The target is a DUF4398 domain-containing protein from unclassified Desulfuromonadales.

Target sequence: MGDCDCPKIPAAAESRTASCREMVAKCQATMTRRAADEELFEEYGQAKERYIEGNTFARKREWDSAIEAFEDAARIWEGLAKESQSVNGEKAADAARQARDAADLAREYRERQSG

Starting minibinder: SPKGRFVMANIETDGNFAGAMIDLDADDDDVDAKIKNVNLSSFGDLTAEEATEILAEIVRAARKVPADSDEYELEVTTSSGRVVTVDFFVMADN

Co-folded model of the target and the binder:
């Protein structure tokens, strides 16, 4: 008997209906948590792609756009770090710090190139 | 200009990601001056030796590339057998 597959309960087994409802609720909560974890993983990848866009803007010397991209990535990772209580939250916090440092360095190069 | 040759790199392994910004003109023995922005904890379970090997290979590859380069892809295999993918380019800051 799988945790997520509650069989139909015969009418004569009324006392076991509450136990089956509890099992279904636990299975649904587990599936909801798993989906939420997958959504957080996807947002991590979105921040990574935004960071990579920052590198592309920097390569073109489009510093304002690079700074914006790095800061966008940092904000996404900071949000993930606040929502996660695991190693994934620590990875997100570290990535956010890196993105903010990248934005600061881009500001430094923008200033050096403007005179 | 004597300043402004630097690498911007993206390093990926096993779903982990790190960016690196490396000053090519800094002394190789002065790691703090050379490595401007890298967070090694984002590599997951990489050892310090593995991280050093990866960064050294990026520097070595970047020195063969002209300033203001296009993007290059580099695959690094560490002495422990770990493989990472690096995308990088070199900028000159005049």
């Amino acid at each position: 008997m799988g945790d997520c597959d509650c069989p139909k309960i015969p009418a004569a087994a009324e006392s076991r209906t509450a136990s089956c409802r509890e099992m279904v609720a636990k299975c649904q909560a587990t599936m909801t948590r798993r989906a939420a974890d997958e959504e957080l993983f996807e947002e991590y990848g979105q921040a990574k792609e935004r960071y990579i866009e920052g590198n592309t803007f920097a390569r073109k010397r489009e510093w304002d756009s690079a700074i914006e991209a790095f800061e966008d990535a940092a904000r996404i990772w900071e949000g993930l770090a606040k929502e996660s209580q695991s190693v994934n939250g620590e990875k997100a916090a570290d990535a956010a710090r890196q993105a903010r440092d990248a934005a600061d360095l881009a500001r430094e190069y923008r200033e050096r190139q403007s005179g | 200009s004597p300043k402004g040759r630097f690498v911007m790199a993206n390093i990926e392994t096993d779903g982990n990601f790190a960016g690196a910004m490396i000053d090519l003109d800094a002394d190789d023995d002065d790691v703090d001056a050379k490595i401007k922005n890298v967070n090694l904890s984002s590599f997951g379970d990489l050892t310090a030796e593995e991280a050093t090997e990866i960064l050294a290979e990026i520097v070595r590859a970047a020195r063969k590339v002209p300033a203001d380069s296009d993007e290059y892809e580099l695959e690094v295999t560490t002495s422990s057998g770990r493989v990472v993918t690096v995308d990088f380019f070199v900028m000159a800051d005049n």

All structures and binding effects described here are computed estimates, and only experiments could confirm them.

## M21Q

The mutation M21Q, on the binder's second strand, was predicted to improve binding. Methionine had packed against the target's F70, A102 and L105. Glutamine kept the L105 contact and hydrogen-bonded to the target's Y51, suggesting that this partly hydrophobic site suits a polar tip. The mutant became the template.

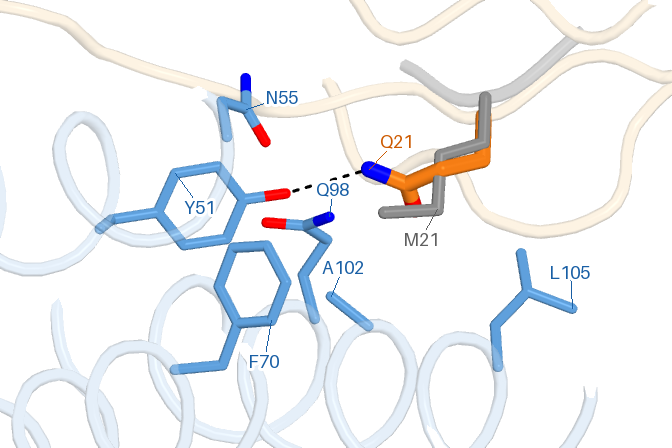
M21Q with target Y51, F70, A102 and L105; in the close-ups, old side chains are gray, new ones orange and target residues blue. Throughout, dashed lines are the polar contacts of just the one model drawn; the discussion ignores those that don't recur across predictions.

## G15M

G15M came out far behind in the prediction. This loop glycine had only grazed the target's Y44, and with methionine there the binder could not be placed reliably. The loop may lack room for a side chain, or need a backbone conformation that glycine adopts most easily.

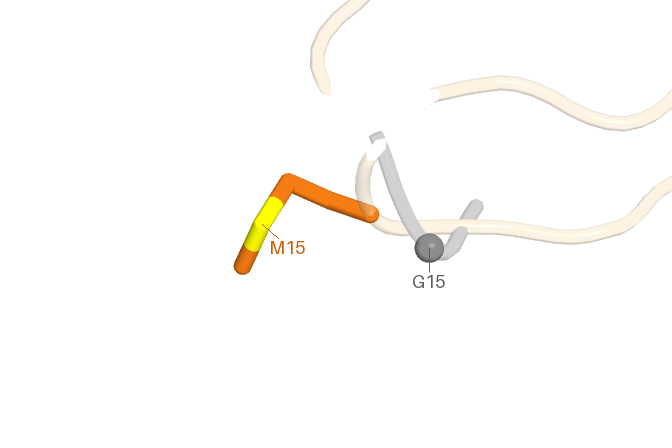
G15M, with no target residue near enough to be drawn.

## F17Q

Predicted affinity was much lower with F17Q. On the second strand, the phenylalanine ring had nestled among the target's K48, Y51, I52 and W77. Glutamine gave no dependable model of the complex, probably because a flexible amide cannot fill that largely hydrophobic pocket.

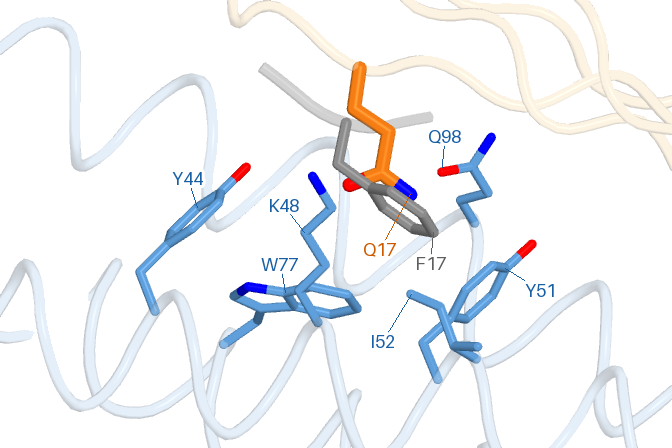
F17Q among target Y44, K48, Y51, I52 and W77.

## D70E

The loop mutation D70E was predicted to be deleterious. The template's aspartate hardly reached the target's R59, whereas the longer glutamate formed a salt bridge with it, and the binder's F17 gained a backbone hydrogen bond to target Y44. These added contacts did not explain the loss.

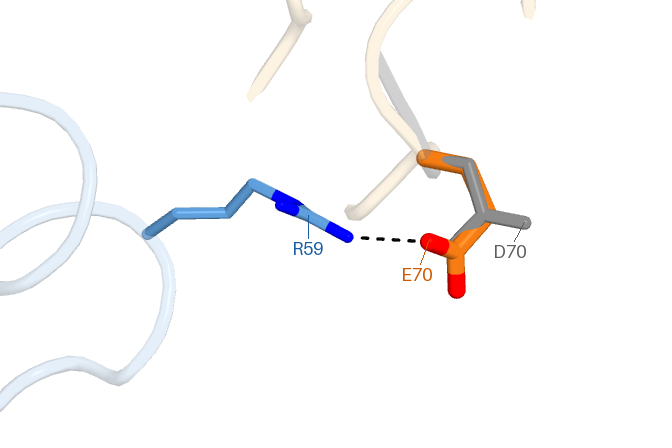
D70E beside target R59.

## E12I

E12I gave a large predicted loss. The glutamate, on the first strand, had formed a salt bridge with the target's K48, which isoleucine cannot do. The binding mode became uncertain, suggesting that this charge pair helps hold the strand in place.

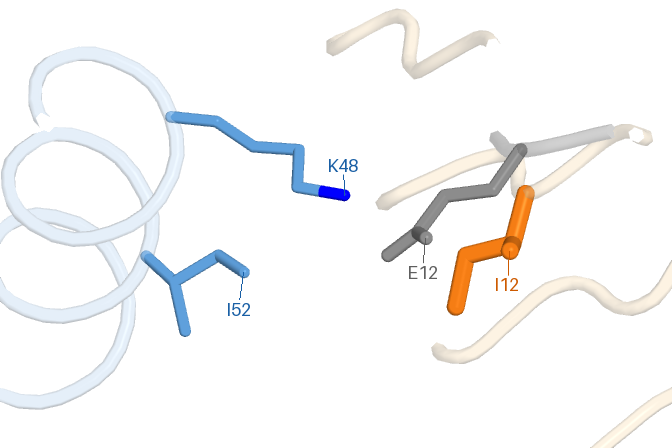
E12I with target K48 and I52.

## G15I

With G15I, predicted affinity fell sharply. As with methionine, replacing the glycine near the target's Y44 left the complex poorly defined. Both a flexible and a branched side chain had now fared badly, consistent with a need for little bulk or for glycine's backbone freedom.

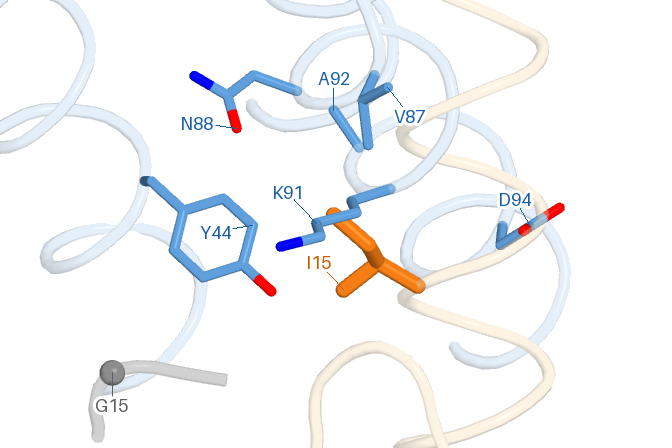
G15I laid onto the template's pose, near target Y44, V87, N88, K91 and D94.

## M8E/N39D/F89S

The triple mutant M8E/N39D/F89S was predicted to impair binding severely. In the template, M8 had packed against the target's F70, N39 against its D94, and F89 against its N55 and R59. No reliable arrangement emerged for the mutant. A charge in a hydrophobic site, repulsion between aspartates and the missing ring were all plausible causes, but could not be separated.

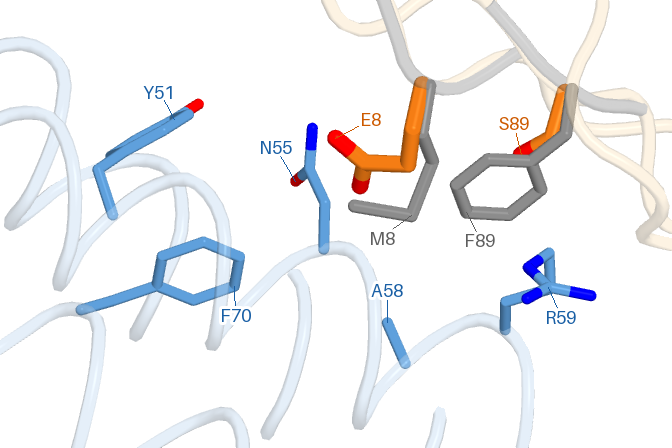
M8E and F89S laid onto the template's pose, with target Y51, N55, A58, R59 and F70.

## M8F

M8F came out far ahead in the prediction. This first-strand position exchanged its contact with the target's F70 for packing against L105 and Y109, a surface that probably suits a broad, rigid ring. The binder's F6 lost its own contact with Y109, but F17 added packing and a backbone hydrogen bond to target Y44, and S42 hydrogen-bonded to target D94. This mutant, which retained Q21, became the template.

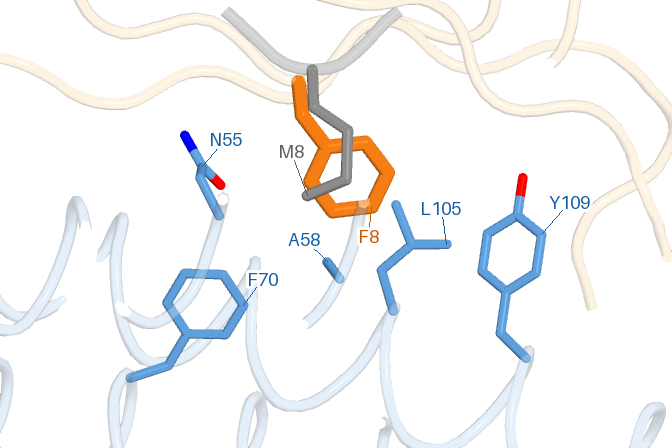
M8F with target N55, A58, F70, L105 and Y109.

## F8M/A18V/V65T

A large predicted loss followed F8M/A18V/V65T. The restored methionine returned to the target's F70, leaving L105 and Y109. V18 lost alanine's marginal contact with target Q98, and position 65 stayed off the interface. The binder's F17 also let go of target Y44, and G19 lost its backbone hydrogen bond to Q98. Given the M8F result, the reversion probably explained much of the loss, although the other mutations may have contributed.

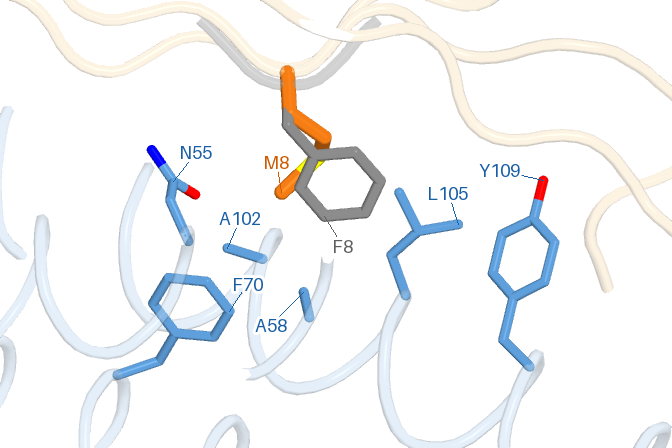
F8M with target F70, A102, L105 and Y109.

## G19S/E71D/A92D

G19S/E71D/A92D was predicted to be strongly deleterious. The backbone of G19 had hydrogen-bonded to the target's Q98, and that of A92 to its R61 and Y109, while E71 had just brushed its R59. The mutant could not be positioned with confidence. Serine may have crowded the second strand's close approach to the target, but none of the mutations was tested alone.

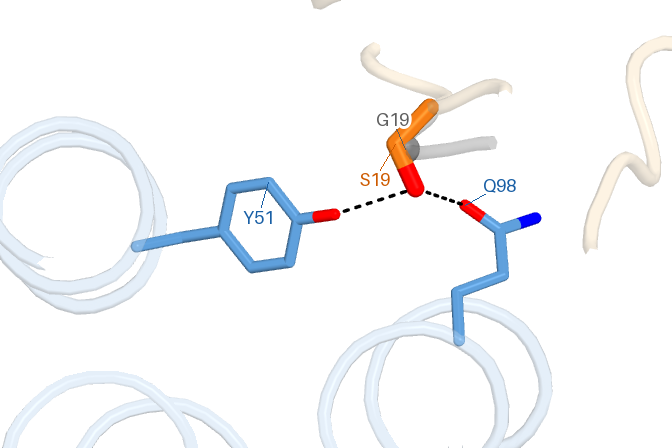
G19S with target Y51 and Q98.

## S80T

S80T was predicted to be neutral. Neither serine nor threonine at this loop position made a lasting contact with the target. The binder's S1 picked up a backbone hydrogen bond to target E108, and P2 leaned on target R112, without evident benefit. The template kept S80.

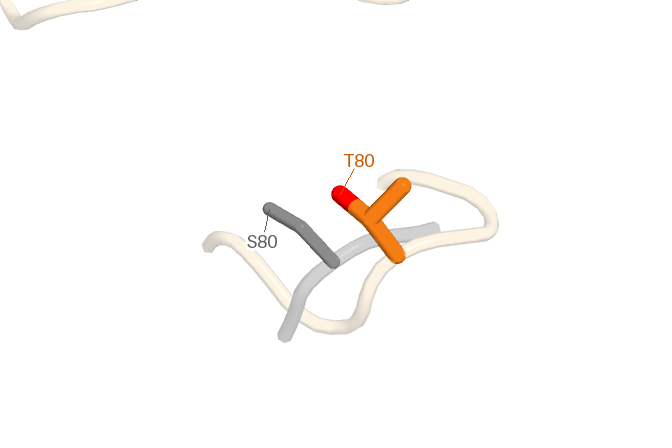
S80T, with no target residue within drawing range.

## D68A

Predicted affinity was essentially unchanged by D68A. Alanine gave up this loop's salt bridge with the target's R61, and the binder's A92 lost its backbone hydrogen bond to target Y109. The charge pair seemed dispensable, perhaps because water competes well for it. The mutation was not carried forward.

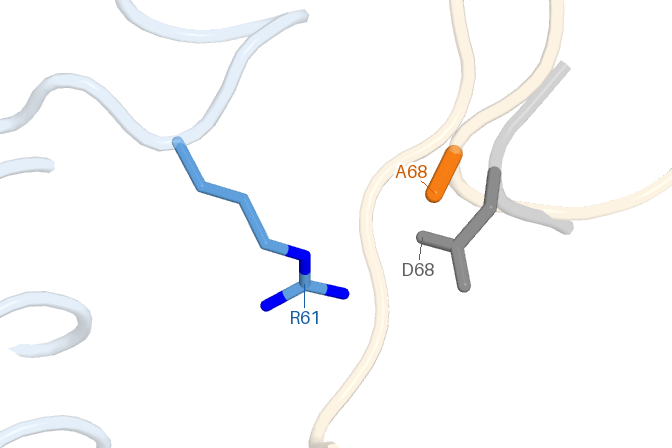
D68A beside target R61.

## A18G/Q21Y/M91Q

The mutant A18G/Q21Y/M91Q finished far behind in the prediction. A18 had only skimmed the target's Q98, but Q21 had hydrogen-bonded to its Y51 and the backbone of its A102, and M91, on the fourth strand, had packed against its R59, R61, W63 and Y109. The mutant's placement was unreliable. A floppier strand, an oversized residue at 21 or lost hydrophobic packing at 91 could each have been responsible.

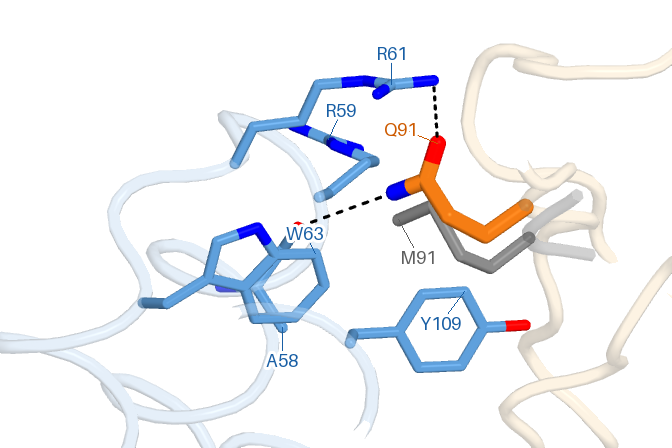
M91Q with target A58, R59, R61, W63 and Y109.

## F17V

F17V was predicted to impair binding greatly. Valine still touched the target's K48 and W77, but no longer reached Y44, Y51 or I52. The backbone hydrogen bond to Y44 disappeared, as did the bond from the binder's N16 to target K91. Together with F17Q, this suggested that the pocket needs the ring's size and shape as well as its hydrophobicity.

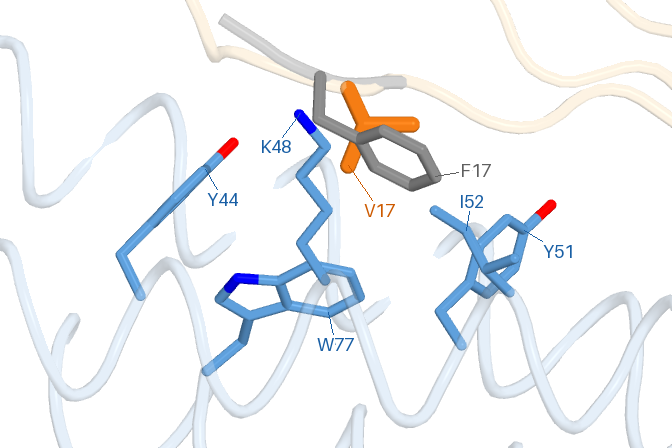
F17V among target Y44, K48, Y51, I52 and W77.

## S42N

S42N brought no appreciable predicted gain or loss. The loop serine's hydrogen bond to the target's D94 gave way to glancing contacts with E90, K91 and D94, while the binder's F6 regained its packing against target Y109. Either the bond mattered little or the changes offset each other. The template stayed as it was.

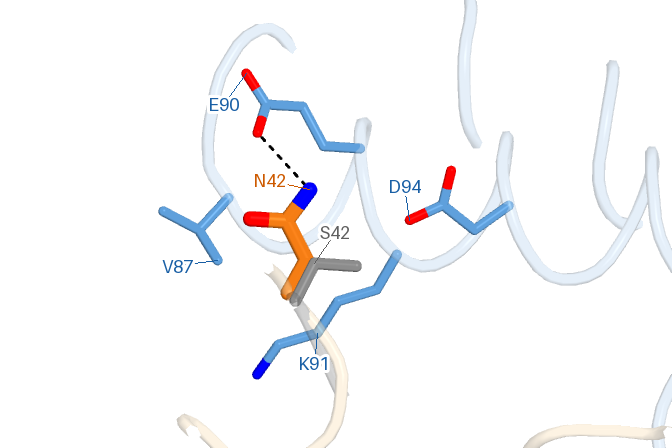
S42N with target V87, E90, K91 and D94.

## F6L/S42T/F89H

Predicted affinity dropped steeply with F6L/S42T/F89H. Position 6 moved from the target's L105 to its Y109, T42 preserved the hydrogen bond to its D94, and H89 kept its N55 and R59 but lost A58. The binder's F8 shifted from L105 and Y109 to N55, and A92 lost its backbone bond to Y109. Displacement of F8 may have been costly, though it could not be traced to one mutation.

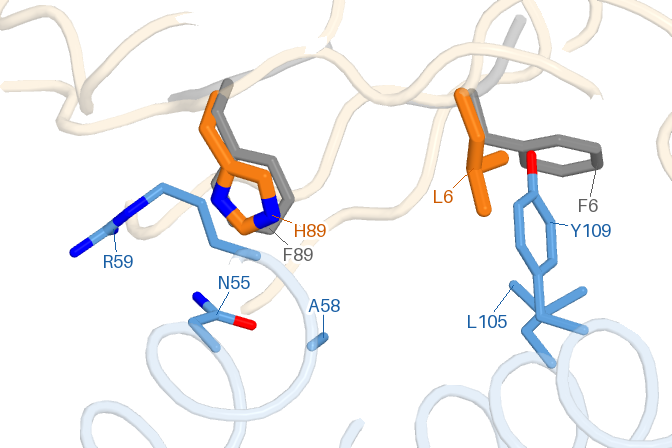
F6L and F89H with target N55, A58, R59, L105 and Y109.

## K3I/A20L/R82K

K3I/A20L/R82K gave a predicted gain and became the template. The lysine in the N-terminal loop had made no stable contact, whereas I3 packed against the target's E108, Y109 and R112. A backbone hydrogen bond to Y109 appeared at the binder's G4 and disappeared at A92. Position 20 still only grazed target Y51, and 82 stayed clear of the target. The isoleucine's packing offered a plausible explanation, but its effect was not isolated.

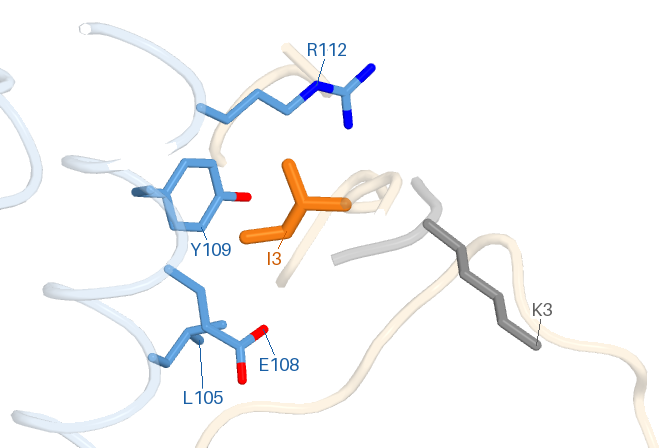
K3I with target L105, E108, Y109 and R112.

## What the predictions favor

The best design carried K3I/M8F/A20L/Q21 in place of the starting K3, M8, A20 and M21, together with R82K, and its predicted affinity was far higher than that of the starting minibinder.

Final sequence: SPIGRFVFANIETDGNFAGLQIDLDADDDDVDAKIKNVNLSSFGDLTAEEATEILAEIVRAARKVPADSDEYELEVTTSSGKVVTVDFFVMADN

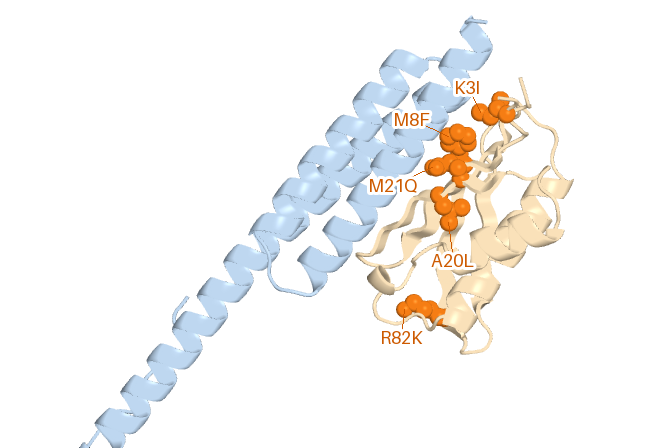
The final complex, with the target pale blue, the binder pale orange and side chains that differ from the start as orange spheres.

The predictions favor phenylalanine at binder position 17, in the pocket formed by the target's Y44, K48, Y51, I52 and W77, and at position 8, against its L105 and Y109. They also favor a glutamate at 12 to pair with target K48, a glutamine at 21 to bond with target Y51, and glycine at 15.

On weaker evidence, from combined mutations, they favor hydrophobic I3 and F6 near target Y109, F89 against target N55, A58 and R59, M91 against target R61 and W63, and G19 beside target Q98. Binder positions 42, 68 and 80 tolerated the substitutions tried.

The changes to avoid are a smaller or polar residue at 17, a return to methionine at 8, bulk at 15 and loss of the acid at 12. Salt bridges need judging individually, since removing the one from binder D68 was predicted to be neutral and adding one through D70E brought a predicted loss.